Biochemist: The target is a MarR-family DNA-binding transcriptional regulator from Halolactibacillus, and these are the two chains.

Target sequence: MNPEVCDKLFIEEVIDMAKDQLKLDNQICFPLYAATREMTKRYQPLLKELDVTYPQYLVLLVLWEEGMITVKALGKRLYLDSGTLTPMLKRMEERGILTRRRSTEDERVVEVELTALGKEKEHLAEEIPMKFIEGTKLSEEEYHQLKAILAKLMQETQ

Starting binder sequence: DYEYRYFEEYFELAVDVIEYKMRRASRRQRRRYRAYLRRAERIARAAAGATNDDELFDYANDLFELIFDVQSFARQND

Structural biologist: Every structure and every binding outcome we discuss is computed; no laboratory affinity measurement supports any of them.

Biochemist: Take the double mutant Y6L with A60P first. Y6 is on the binder's helix 1 and A60 on its helix 3. What is the impact on binding strength?

Structural biologist: Predicted binding strength is unaffected, so the starting binder remains the working design. Y6 packs against the target's Q44, V52 and T53 and hydrogen-bonds to the backbone of Y54. L6 keeps only the packing on Q44 and T53. Position 60 has just a marginal contact with Q44, as alanine or as proline. Y10 on the binder picks up a hydrogen bond to the Y54 backbone, which may make up for the one lost at position 6.

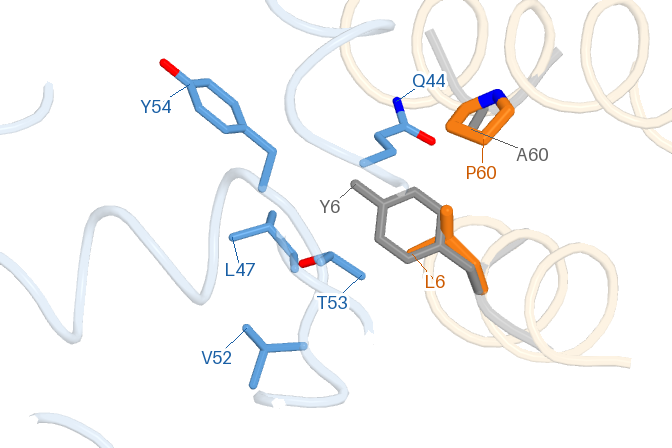
Close-up of Y6L and A60P, with the old side chains in gray, the new ones in orange and target residues Q44, L47, V52, T53 and Y54 in blue. Here and below, any dashes link polar atoms that lie close in one sampled model; only those that persist from model to model count as bonds in the text.

Biochemist: I'd be obliged if you could tell me whether Y2F together with L13F improves affinity. Both residues are on helix 1.

Structural biologist: No, predicted affinity is steady, and neither change is kept. Y2 hydrogen-bonds to the backbone of the target's Q44 and K48 and packs on K48. F2 has no hydroxyl, so those hydrogen bonds go, but it packs on L47, K48 and D51. L13 packs on M88 and R91, while F13 packs on T84 and M88. A plausible reading is that the added packing offsets the lost polar contacts.

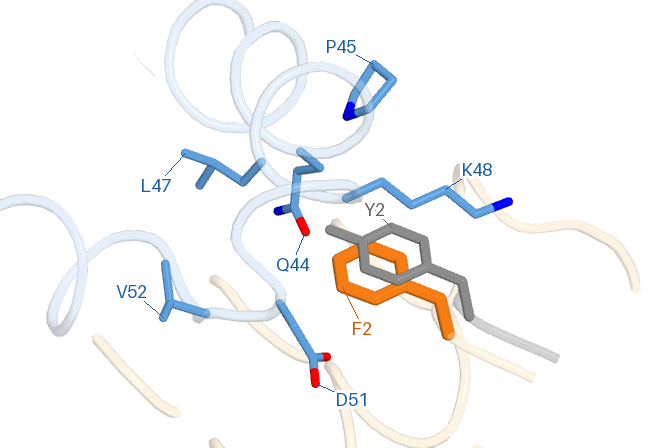
Close-up of Y2F, with target residues Q44, P45, L47, K48, D51 and V52.

Biochemist: Tell me whether E9M, also on helix 1, affects how the binder binds the target.

Structural biologist: It doesn't appear to, according to the prediction, so E9 stays. The contacts do change character. E9 forms a salt bridge with the target's R91, hydrogen-bonds to Q56 and packs on T53. M9 gives all that up and packs on D51 and V52 instead. Perhaps the new packing roughly pays for the lost charge pairing.

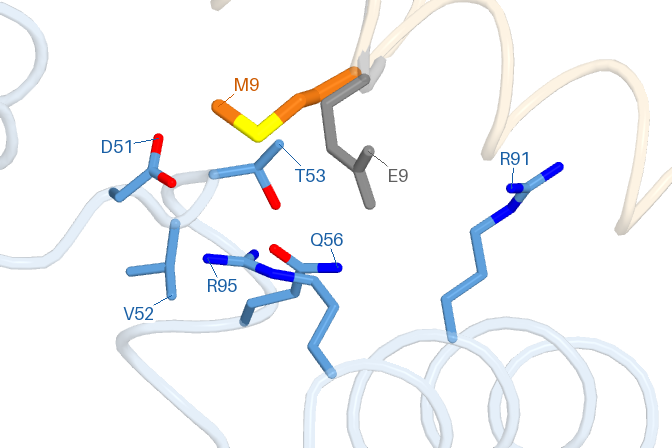
Close-up of E9M, with target residues D51, V52, T53, Q56, R91 and R95.

Biochemist: Would A60R leave the binder binding any differently from the working design?

Structural biologist: Yes, more weakly, by a plain margin in the prediction, so A60 stays. This happens even though R60 gains a hydrogen bond to the target's Q44 and packs against it. Meanwhile Y6 loses its packing on Q44 and T53, and Y2 loses its hydrogen bond to the Q44 backbone. Arginine is far larger than alanine, so it may be crowding its neighbors at this spot.

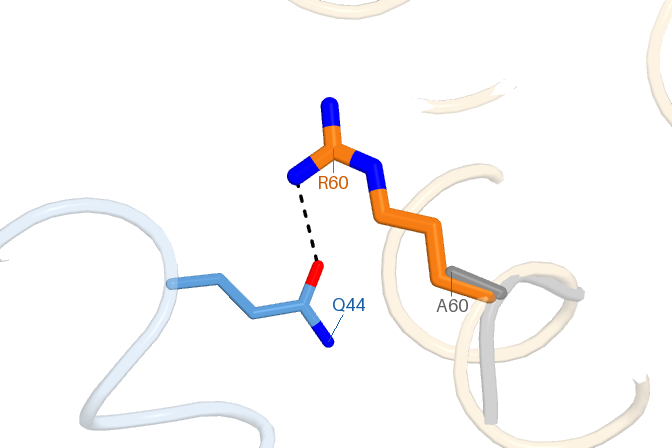
Close-up of A60R, with target residue Q44.

Biochemist: Next, E65H with Q71D, both on helix 3. Does this mutant retain, exceed or fall short of the working design's binding?

Structural biologist: It exceeds it, plainly, in the prediction, and both changes carry forward. E65 has a salt bridge with the target's R37 and touches Y33, including a hydrogen bond. H65 packs on R37 and hydrogen-bonds to T40. Q71 hydrogen-bonds to T84 and to the backbone of Y79 and D81, and packs on L80 and D81. The shorter D71 keeps the hydrogen bonds to T84 and the D81 backbone, and packs on L80 and T84. These contacts don't clearly explain the gain, and the two changes can't be separated here.

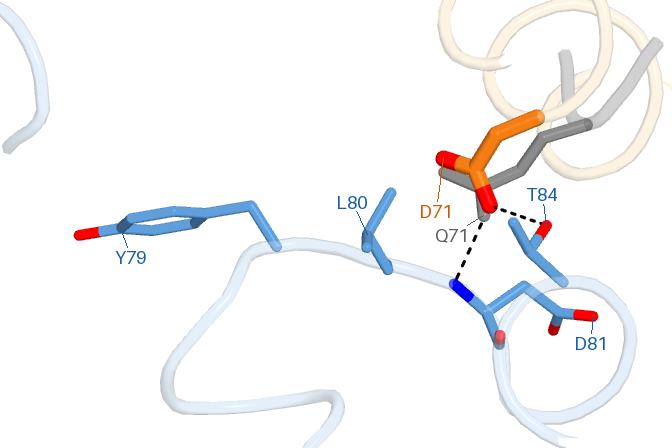
Close-up of Q71D, with target residues Y79, L80, D81 and T84.

Biochemist: With H65 and D71 in place, would A60R hurt how this binder sticks to the target?

Structural biologist: Yes, it's predicted to hurt, and by a large margin, so A60 is retained. R60 once more packs on the target's Q44 and hydrogen-bonds to it. Around it, Y6 loses a hydrogen bond to Q44 and its packing on L47, and E3 loses its packing on K48. As before, the likely problem is bulk where the binder has a small residue: one contact is gained and several nearby are lost.

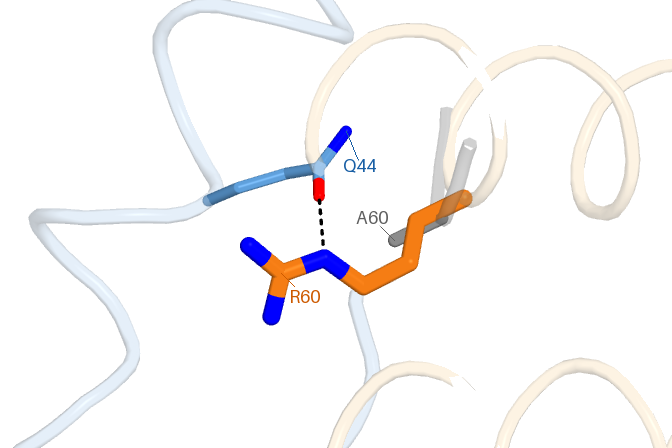
Close-up of A60R in the design carrying H65 and D71, with target residue Q44.

Biochemist: What is the impact of L13E on binding strength?

Structural biologist: Predicted binding strength increases, plainly, and E13 joins the working design. L13 only packs, on the target's M88 and R91. E13 still packs on both, adds packing on T53, and hydrogen-bonds to T53 and Q56. This is a single change, so the predicted gain belongs to it. A likely reason is that a polar, negative side chain suits a patch that offers T53, Q56 and the positive R91.

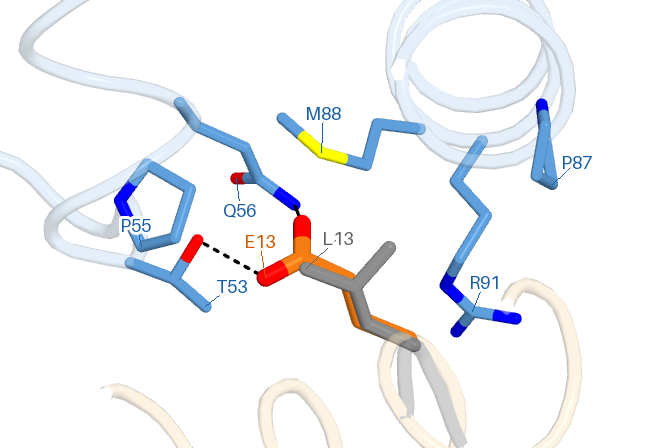
Close-up of L13E, with target residues T53, P55, Q56, P87, M88 and R91.

Biochemist: I'd like to know whether R39E, on the binder's helix 2, improves affinity for the target.

Structural biologist: No, predicted affinity is steady, and R39 stays. Neither R39 nor E39 has a lasting contact with the target. Reversing a charge can matter a great deal inside an interface, but this position seems to lie outside it.

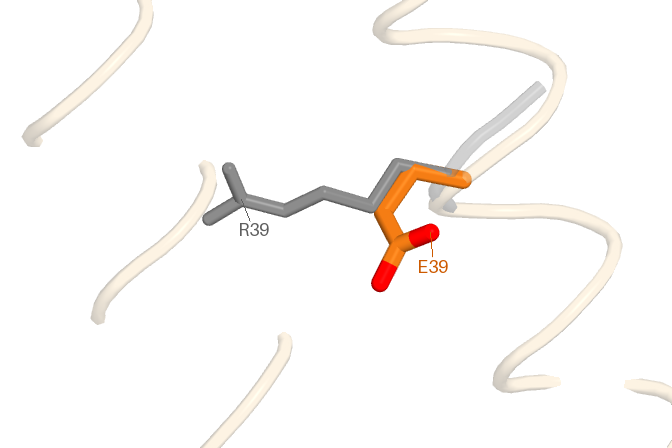
Close-up of R39E, where no target residue is close enough to be drawn.

Biochemist: E9M can now be tested beside E13. Does it affect how the binder binds?

Structural biologist: It doesn't appear to; the predicted binding matches the working design's, and E9 stays. In this setting E9 has salt bridges with both R91 and R95 of the target, a hydrogen bond to Q56, and packing on T53 and R95. M9 trades them for packing on D51, V52 and T53. As in the earlier background, hydrophobic contact seems to stand in for charge here.

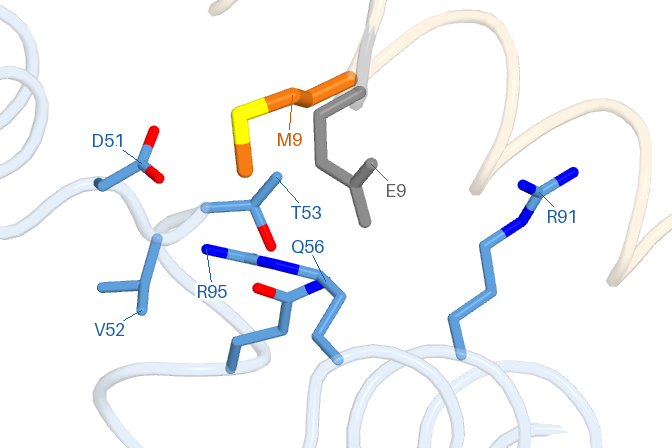
Close-up of E9M in the design carrying E13, with target residues D51, V52, T53, Q56, R91 and R95.

Biochemist: Now a quadruple mutant: E9M, K21Y, R27P and F64L. Positions 9 and 21 are on helix 1, 27 on helix 2 and 64 on helix 3. Would it bind any differently from the working design?

Structural biologist: Yes, more strongly, by a plain margin in the prediction, and all four changes carry forward. M9 makes the same swap as before, which on its own left the prediction level. K21 has a salt bridge with the target's D81, plus a hydrogen bond and packing at T84. Y21 hydrogen-bonds to D81, T84 and the T84 backbone, and packs on T84 and G83. Position 27 touches nothing lasting before or after, and L64 packs on T40, Y54 and P55 just as F64 does. Y21 shows the clearest new contacts, perhaps because its ring adds packing surface while its hydroxyl stays polar, but no mutant isolates it.

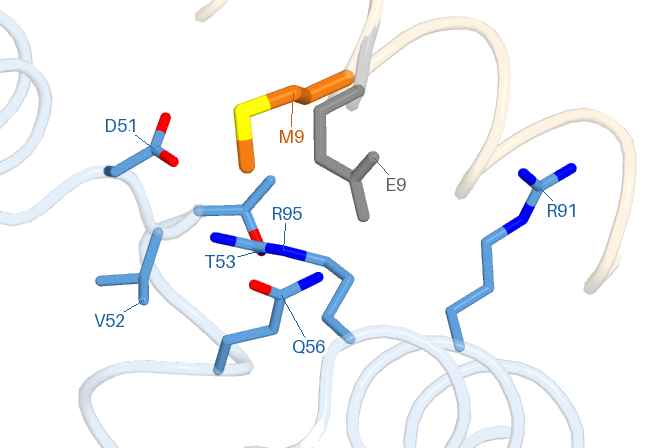
Close-up of E9M in the quadruple mutant, with target residues D51, V52, T53, Q56, R91 and R95.

Biochemist: Determine whether E3F, E13N, D16R and F57L together retain, exceed or fall short of the working design's binding. The first three are on helix 1, the last on helix 3.

Structural biologist: The mutant falls far short of it in the prediction, and none of the four is kept. In the working design E3 pairs with the target's K48, E13 hydrogen-bonds to T53 and Q56, D16 forms a salt bridge with R91, and F57 packs on Q44, P45 and K48. The mutant has no reliable predicted placement on the target, so its new contacts can't be read. D16R would set a positive charge near the positive R91, a plausible contributor, but the four changes can't be told apart.

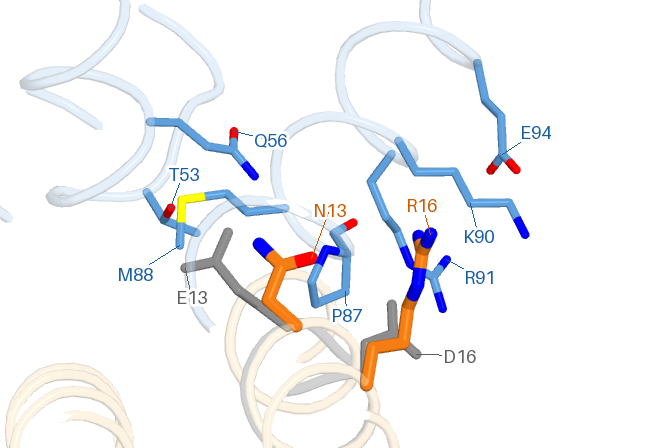
Close-up of E13N and D16R, with the mutant laid onto the earlier design's pose and target residues T53, Q56, P87, M88, K90, R91 and E94.

Biochemist: Would V17I, Y21H, F57D and D71N together hurt how the binder sticks?

Structural biologist: No, likely no real effect in the prediction, and the working design stands. I17 keeps V17's packing on the target's T84 and P87 and adds M88. H21 still hydrogen-bonds to T84 and its backbone, but only packs on D81. D57 gives up packing on P45 and gains a salt bridge with K48. N71 keeps D71's contacts and adds a hydrogen bond to the Y79 backbone. Each replacement keeps some fitting contact, which may be why the total holds, though opposing effects could also be cancelling.

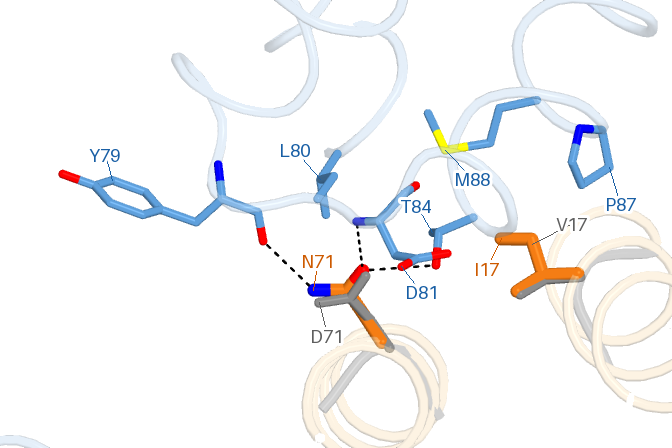
Close-up of D71N and V17I, with target residues Y79, L80, D81, T84, P87 and M88.

Biochemist: What does F68M, on helix 3, do to binding strength?

Structural biologist: Predicted binding strength is unaffected, and F68 stays. F68 packs on the target's Y54 and L80, while M68 keeps only L80. Both side chains are large and hydrophobic, which probably explains the tolerance.

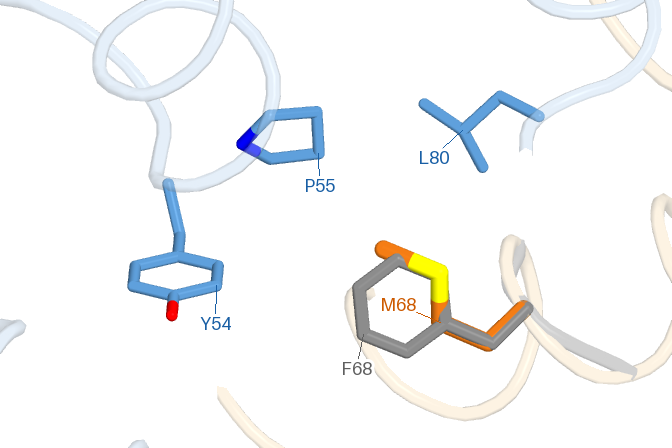
Close-up of F68M, with target residues Y54, P55 and L80.

Biochemist: Does combining M9F, Y10F, Y20F and L64A improve affinity?

Structural biologist: No, predicted affinity drops, plainly, and none of these is kept. F9 leaves D51, V52 and T53 on the target and packs on R95. F10 loses Y10's hydrogen bonds to Q44 and the Y54 backbone, though it still packs on T53. F20 keeps the packing of Y20 on G83, T86 and P87. A64 is left with only a slight contact to Y54. The missing hydroxyl at 10 and the small side chain at 64 are both reasonable suspects, but the blame can't be divided.

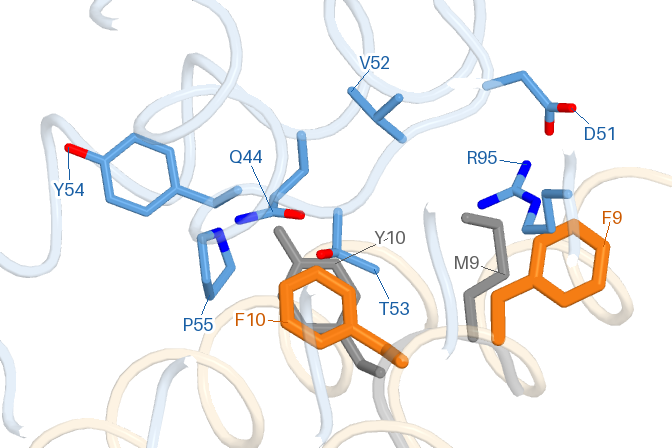
Close-up of Y10F and M9F, with target residues Q44, D51, V52, T53, Y54, P55 and R95.

Biochemist: Do Y10H, E12W, H65Q and D71I, taken together, affect how the binder binds?

Structural biologist: They seem to: binding is predicted to weaken, plainly, and the working design is unchanged. H10 keeps the hydrogen bond to the Y54 backbone but loses its contacts with the target's Q44. W12 loses E12's salt bridge with R91. Q65 has only faint contact with R37 and Y33, without the hydrogen bond to T40. I71 packs on T84 but can't hydrogen-bond through its side chain. The shared theme is lost polar and charged contacts, a likely cause, with no single change isolated.

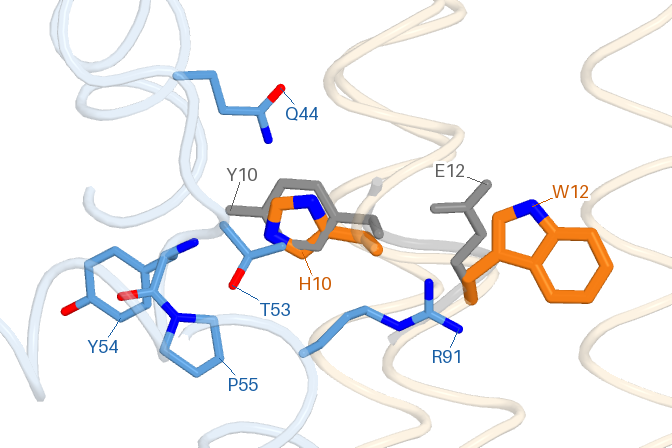
Close-up of Y10H and E12W, with target residues Q44, T53, Y54, P55 and R91.

Biochemist: Would Y6N leave the binder binding any differently from the working design?

Structural biologist: No, essentially no differently in the prediction, so Y6 stays. Y6 packs on the target's Q44, L47, K48 and V52, and hydrogen-bonds to Q44 and the V52 backbone. N6 keeps just the Q44 hydrogen bond. Elsewhere R5 gains a salt bridge with D51 and F57 packs on K41, which may compensate.

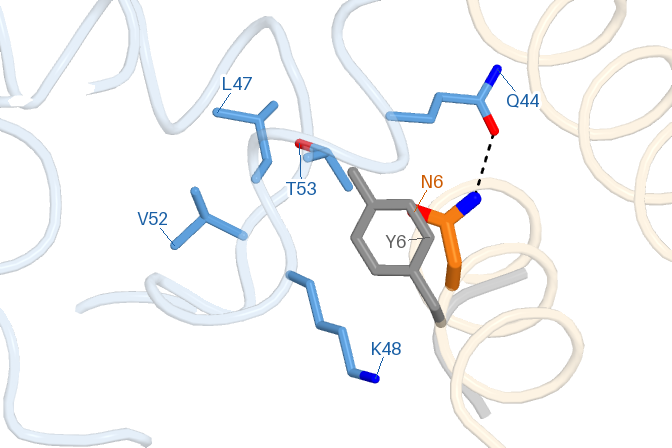
Close-up of Y6N, with target residues Q44, L47, K48, V52 and T53.

Biochemist: Which design is the overall best, then?

Structural biologist: The one carrying E9M, L13E, K21Y, R27P, F64L, E65H and Q71D. It is predicted to bind far more strongly than the starting binder.

Final binder sequence: DYEYRYFEMYFEEAVDVIEYYMRRASPRQRRRYRAYLRRAERIARAAAGATNDDELFDYANDLLHLIFDVDSFARQND

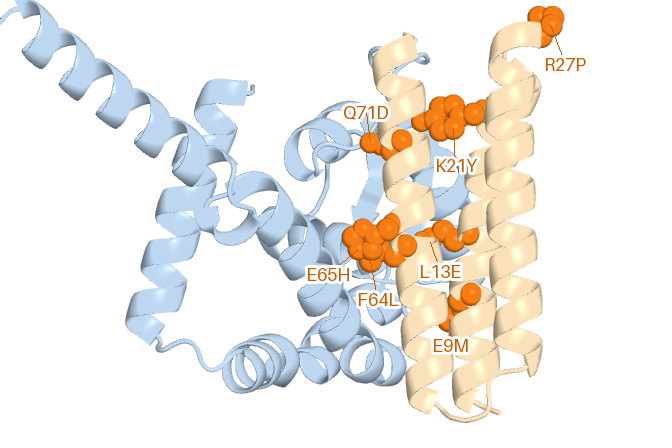
The whole final complex, with the target in pale blue, the binder in pale orange and the side chains that differ from the start as orange spheres.

Biochemist: What does this target want from a binder?

Structural biologist: The predictions favor two binder helices with distinct jobs. On helix 1, position 13 has the clearest lesson: glutamate, reaching T53 and Q56 beside R91, beats leucine. Acids at 12 and 16 pair with R91, and the mutants that replace them do worse, though always alongside other changes. Tyrosine at 10 looks worth keeping for its mix of packing and hydrogen bonds, since phenylalanine and histidine appear only in weaker combinations. Tyrosine at 21 suits the D81 to T84 stretch, with histidine a possible substitute.

On helix 3, keep position 60 small and avoid arginine, which is predicted to hurt in both backgrounds. Leucine at 64 fills the space by T40, Y54 and P55. Histidine at 65 and aspartate at 71 arrive together in a better design; asparagine at 71 seems tolerable, while isoleucine appears only in a weaker mutant. D58 and D62 match the positive K41 and R37, but no change tests them.

Positions 6, 9 and 68 look forgiving, though phenylalanine at 9 appears only in a weaker combination. Position 39, away from the target, offers little to gain. Above all, avoid judging a change by its own new contact: R60 gains one with Q44, and the predicted binding still falls.